Biochemist: The target is Multimerin-2 from Mizuhopecten yessoensis.

Target sequence: MNNGHDYHPSTGEFTCDVAGMYLFTLSANVSPGHEMLFCMKYNGHHWRYMAASGSGSHHQTASVSALYRMKHGDIMTVELTRNTDNTMATTTFEGVLLY

Starting nanobody, numbered sequentially: EVQLQASGGGLVQAGGSLRLSCAASGSIFGIVQRAWYRQSPGKERELVAKSLMGFIDYADSVKGRFTISNDAAKNTVDLQMNSLKPEDTAVYYCNALKEGPGVDPRPVVDVWGQGTQVTVSS

Structural biologist: All the structures and binding effects here are predictions, not measurements, and may be mistaken.

Biochemist: What does L52M do? The binder's Leu52, in CDR2, rests against target Leu37 and Tyr49.

Structural biologist: Predicted affinity is essentially unchanged, so the starting nanobody remains the parent sequence. Methionine touches the same pair, probably because it is similarly sized and hydrophobic.

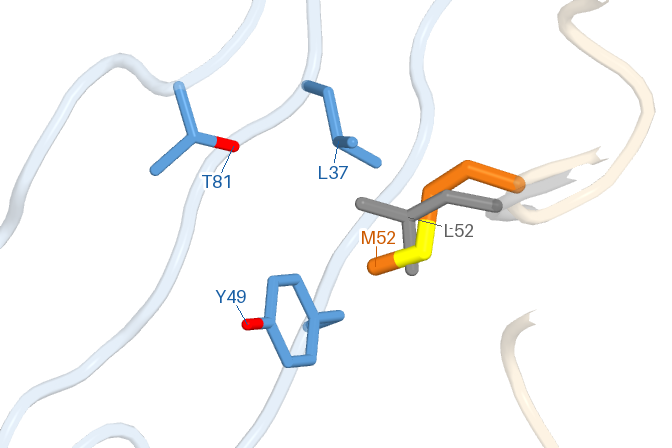
L52M with target Leu37, Tyr49 and Thr81, showing the old side chain in gray, the new in orange and target residues in blue. Here and below, any dashes link polar atoms that lie close in one sampled model; some don't hold up in repeat predictions, and the text doesn't count them.

Biochemist: And D57N+E99Y? Binder Asp57 forms a salt bridge with target Arg82, while Glu99 lies against target Arg48 and hydrogen-bonds to the Tyr49 backbone.

Structural biologist: Predicted affinity falls sharply, and no reliable pose emerges. Removing two acids beside arginines plausibly costs charge complementarity, though neither edit can be singled out.

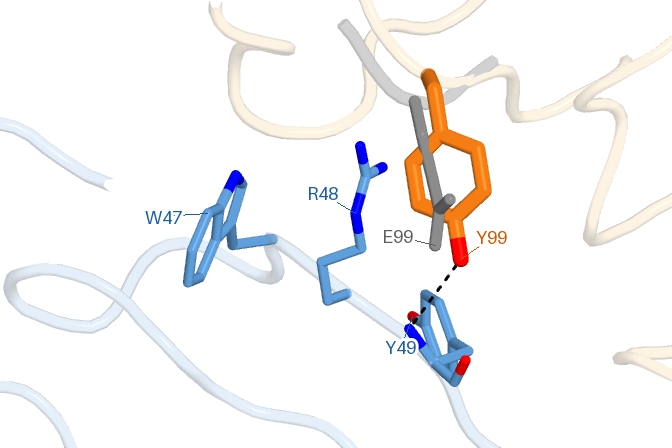
E99Y with target Trp47, Arg48 and Tyr49.

Biochemist: What about V32G+V103A? Val32 in CDR1 contacts target Tyr49, and Val103 in CDR3 grazes target Leu67.

Structural biologist: This mutant comes out far behind in the prediction and cannot be placed with confidence. Both edits remove hydrophobic surface, and glycine may also loosen CDR1.

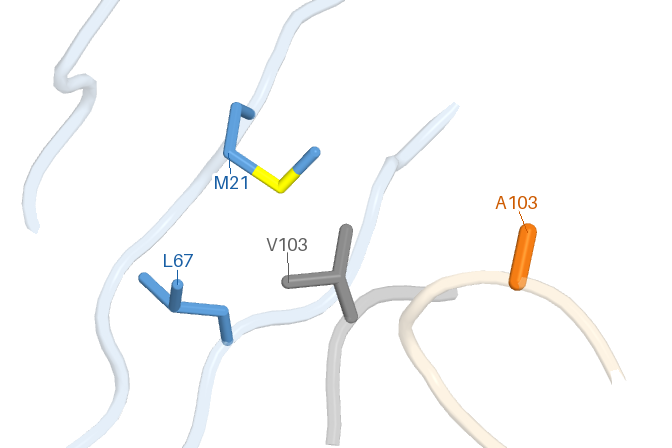
V103A with target Met21 and Leu67.

Biochemist: And P107S, where the binder's proline leans on target His45?

Structural biologist: It comes out about level in the prediction and is not kept. Serine hydrogen-bonds to the target's His46 backbone, perhaps offsetting the lost packing.

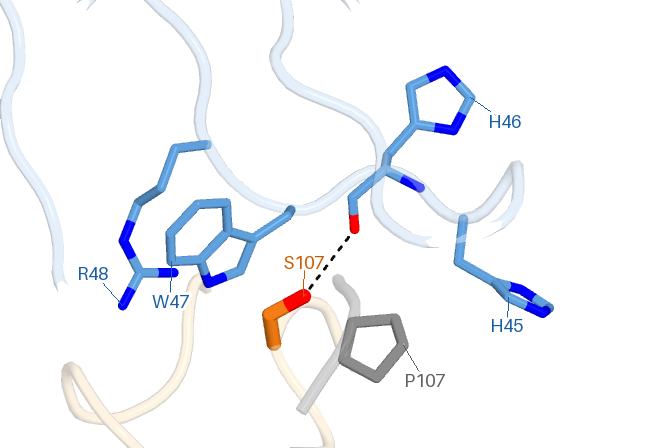
P107S with target His45, His46, Trp47 and Arg48.

Biochemist: How does L52F+V108M fare? Binder Leu52 touches target Leu37 and Tyr49, while Val108 contacts target His46 and Trp47 and pairs backbones with His46.

Structural biologist: It underperforms badly in silico, with no dependable pose. Phenylalanine may be too bulky where methionine fits, but this pair cannot show which edit is responsible.

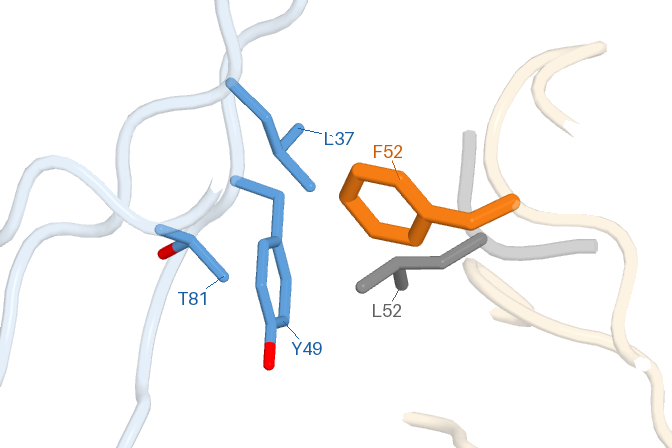
L52F with target Leu37, Tyr49 and Thr81.

Biochemist: What about G100N+P105K? The backbone of binder Gly100 hydrogen-bonds to target Arg48, and Pro105 sits against target Tyr68.

Structural biologist: Predicted affinity rises, and this becomes the parent sequence. Asn100 keeps the Arg48 bond, and the Lys105 backbone bonds to Tyr68. Binder Val103 gains a backbone-to-backbone hydrogen bond with target Arg69, while Val108 loses its packing against target His46. Replacing a glycine and a proline may let CDR3 settle differently.

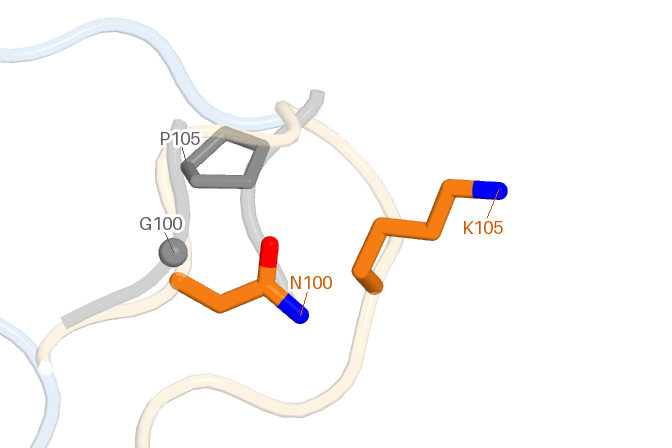
G100N+P105K in close-up.

Biochemist: And N100Y+D104W? Binder Asn100 has that backbone bond, and Asp104 only brushes target Tyr68 and Arg69.

Structural biologist: The predicted effect is negative. Tyr100 retains the bond, but Trp104 finds no stable contact, and binder Val103 loses its bond to target Arg69. The added bulk may displace the loop.

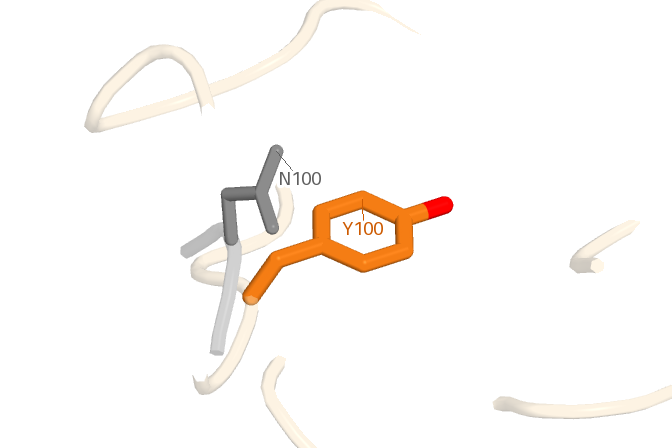
N100Y in close-up.

Biochemist: What does D104I do alone, replacing that lightly touching aspartate?

Structural biologist: Predicted affinity falls. Ile104 just grazes target Arg69. Binder Val108 gains a backbone bond to target His46 and contact with Tyr49, but Pro107 comes off target Trp47. Losing a short acid near Arg69 may be the cost.

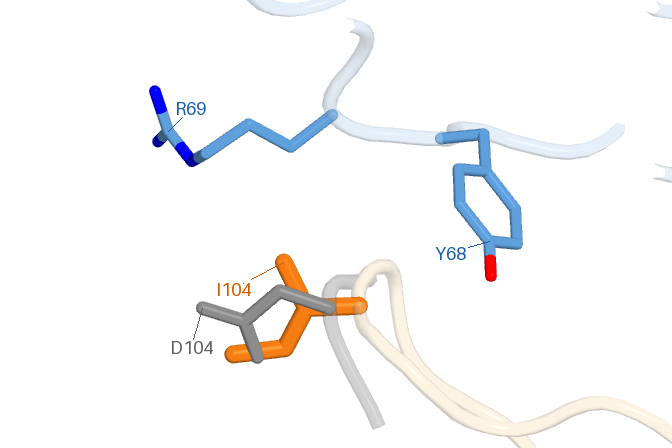
D104I with target Tyr68 and Arg69.

Biochemist: And D104E+P107A? Binder Asp104 skims target Tyr68 and Arg69, and Pro107 now lies against target Tyr42 and Trp47.

Structural biologist: The mutant comes out well behind in the prediction, without a trustworthy pose. Keeping the charge is not enough here: glutamate's extra length, the missing proline ring or both could be responsible.

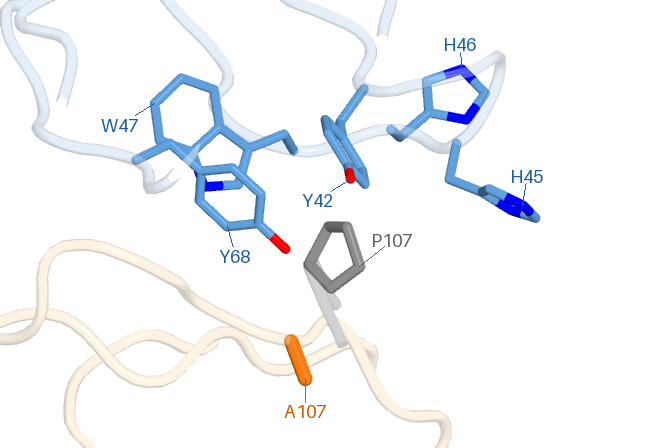
P107A with target Tyr42, His45, His46, Trp47 and Tyr68.

Biochemist: What about F55Q+N100Y? Binder Phe55 covers target Glu35, Met36, Leu37 and Arg82, and Asn100 bonds to target Arg48.

Structural biologist: The predicted effect is strongly negative, and the placement becomes uncertain. I suspect the loss of that broad aromatic contact, although neither edit appears alone.

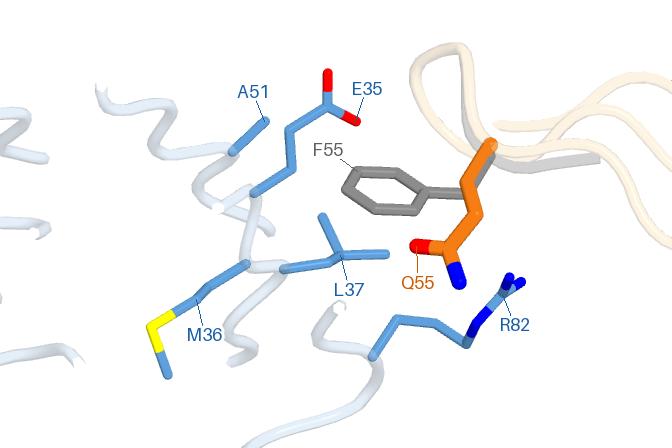
F55Q with target Glu35, Met36, Leu37, Ala51 and Arg82.

Biochemist: And N100R+V103L? Besides Asn100 with its Arg48 bond, this changes binder Val103, which contacts target Met21 and Leu67 and pairs backbones with Arg69.

Structural biologist: It underperforms in silico. Arg100 only skims target Trp47 and Arg48, and Leu103 makes no lasting contact. Arginine may be repelled by Arg48, or leucine may fit poorly.

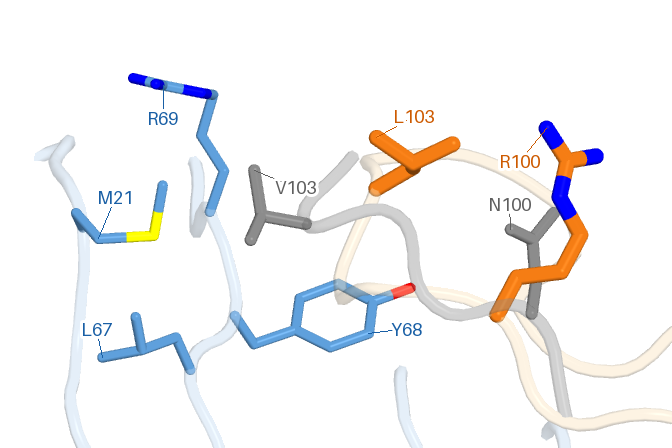
N100R+V103L with target Met21, Leu67, Tyr68 and Arg69.

Biochemist: How about D104A, at the binder's light contact with target Tyr68 and Arg69?

Structural biologist: Predicted affinity falls steeply, leaving no convincing pose. Such faint contacts don't explain that. Aspartate may support the loop's shape or attract Arg69 from a distance.

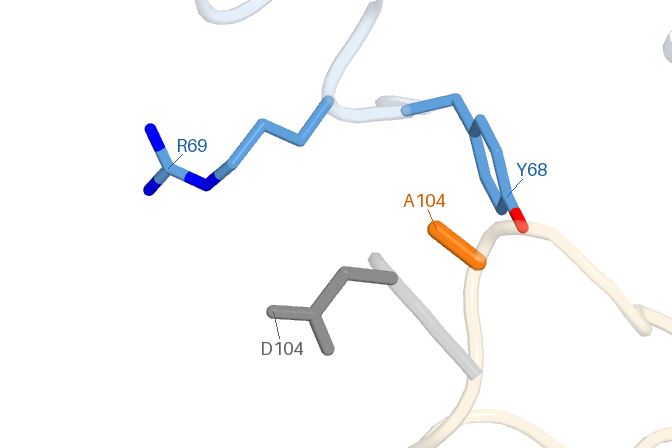
D104A with target Tyr68 and Arg69.

Biochemist: And V103P+R106E? Binder Val103 meets target Met21, Leu67 and Arg69, while Arg106 has no consistent partner.

Structural biologist: This comes out ahead in the prediction and becomes the parent sequence. Pro103 keeps valine's contacts and adds target Tyr68, which Glu106 also brushes. Binder Asp104 now packs against target Arg69 and forms a salt bridge with it. Proline may stiffen the loop, and the charge reversal may suit the target's arginines, but their shares are unknown.

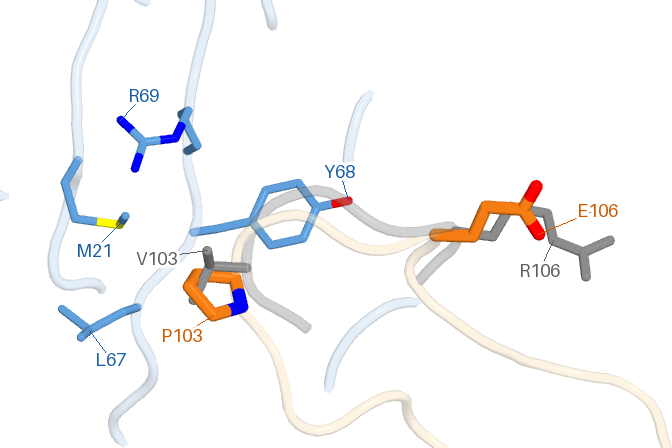
V103P+R106E with target Met21, Leu67, Tyr68 and Arg69.

Biochemist: What does P103I do to that proline's hold on target Met21, Leu67, Tyr68 and Arg69?

Structural biologist: The mutant comes out behind in the prediction. Isoleucine keeps all but Tyr68, yet binder Asp104 loses its packing and salt bridge with Arg69. That suggests proline helps position its neighbor.

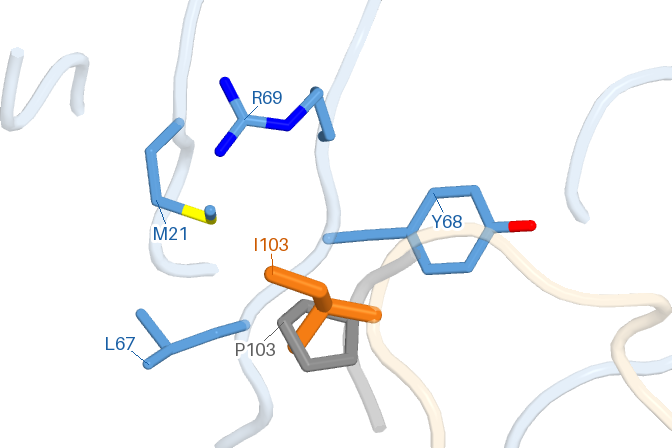
P103I with target Met21, Leu67, Tyr68 and Arg69.

Biochemist: And V108M? The binder's valine now only just reaches target His46 and Trp47.

Structural biologist: It outperforms in silico, so the edit joins the parent sequence. Methionine lies against both residues and target Tyr49, probably thanks to its longer, flexible side chain. This points to L52F as the trouble in L52F+V108M, though the parent sequence differs there.

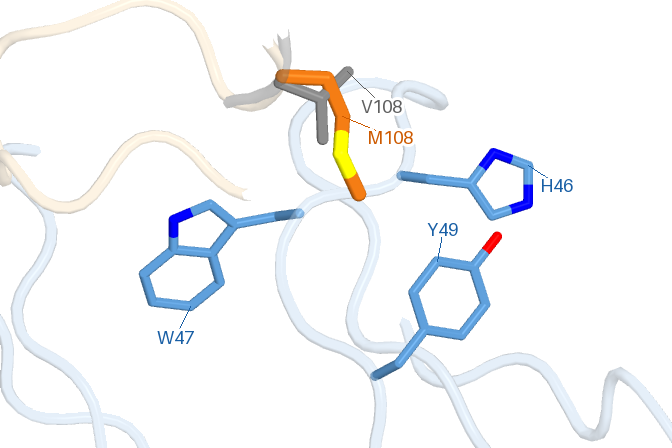
V108M with target His46, Trp47 and Tyr49.

Biochemist: What about G30N+P101I? Binder Gly30 makes no regular contact, and Pro101 grazes target Arg48.

Structural biologist: The predicted effect is neutral, and the parent sequence stays. Asn30 finds no steady partner, and Ile101 bonds to Arg48 through its backbone, so these side chains may matter little.

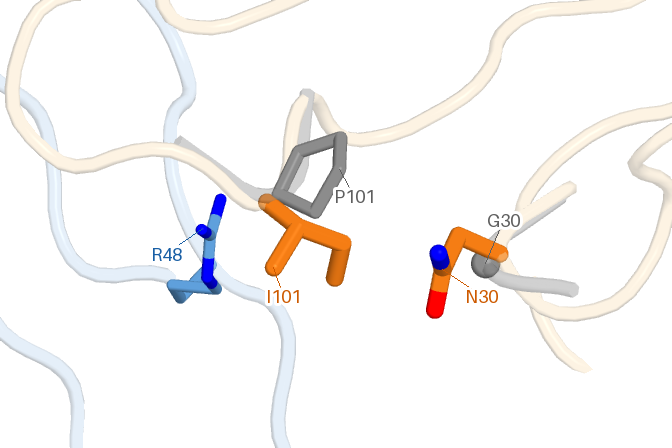
G30N+P101I with target Arg48.

Biochemist: And K50M? Lys50, in CDR2, has no persistent contact with the target.

Structural biologist: Predicted affinity falls a long way, and the pose is unresolved. Target contacts don't account for this; the lysine may support the binder's own loops.

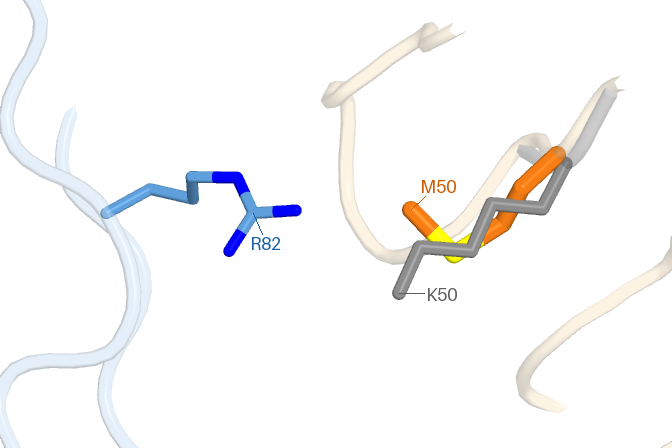
K50M with target Arg82.

Biochemist: Which design is best overall?

Structural biologist: The one carrying G100N+V103P+P105K+R106E+V108M, all in CDR3. It comes out far ahead of the start in the prediction, with a confidently modelled interface.

Its sequence: EVQLQASGGGLVQAGGSLRLSCAASGSIFGIVQRAWYRQSPGKERELVAKSLMGFIDYADSVKGRFTISNDAAKNTVDLQMNSLKPEDTAVYYCNALKENPGPDKEPMVDVWGQGTQVTVSS

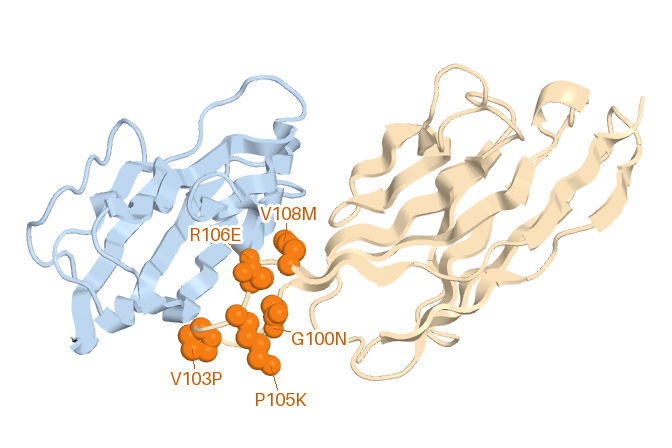
The whole final complex, with the target pale blue, the binder pale orange and side chains that differ from the start as orange spheres.

Biochemist: So what does this target want from a binder?

Structural biologist: The predictions favor hydrophobic packing flanked by acids that face arginines. Binder Val32, Leu52, Met53 and Phe55 cover the patch around target Leu37 and Tyr49, with methionine tolerated at 52. Binder Asp57, Glu99 and Asp104 meet target Arg82, Arg48 and Arg69, respectively.

In CDR3, they favor proline at 103 against target Met21, Leu67 and Tyr68, and a long hydrophobic methionine at 108 across target His46, Trp47 and Tyr49. Binder Pro107 rests on target Tyr42 and Trp47, while Asn100, Pro103 and Lys105 supply backbone hydrogen bonds.

They argue against replacing binder Asp104, Pro103 or Lys50, even where contacts look sparse. With less certainty, because these edits come in pairs, they also disfavor removing the acids at 57 and 99, shrinking 32 and 103, losing the ring at 55, or placing bulky side chains at 52 and 100.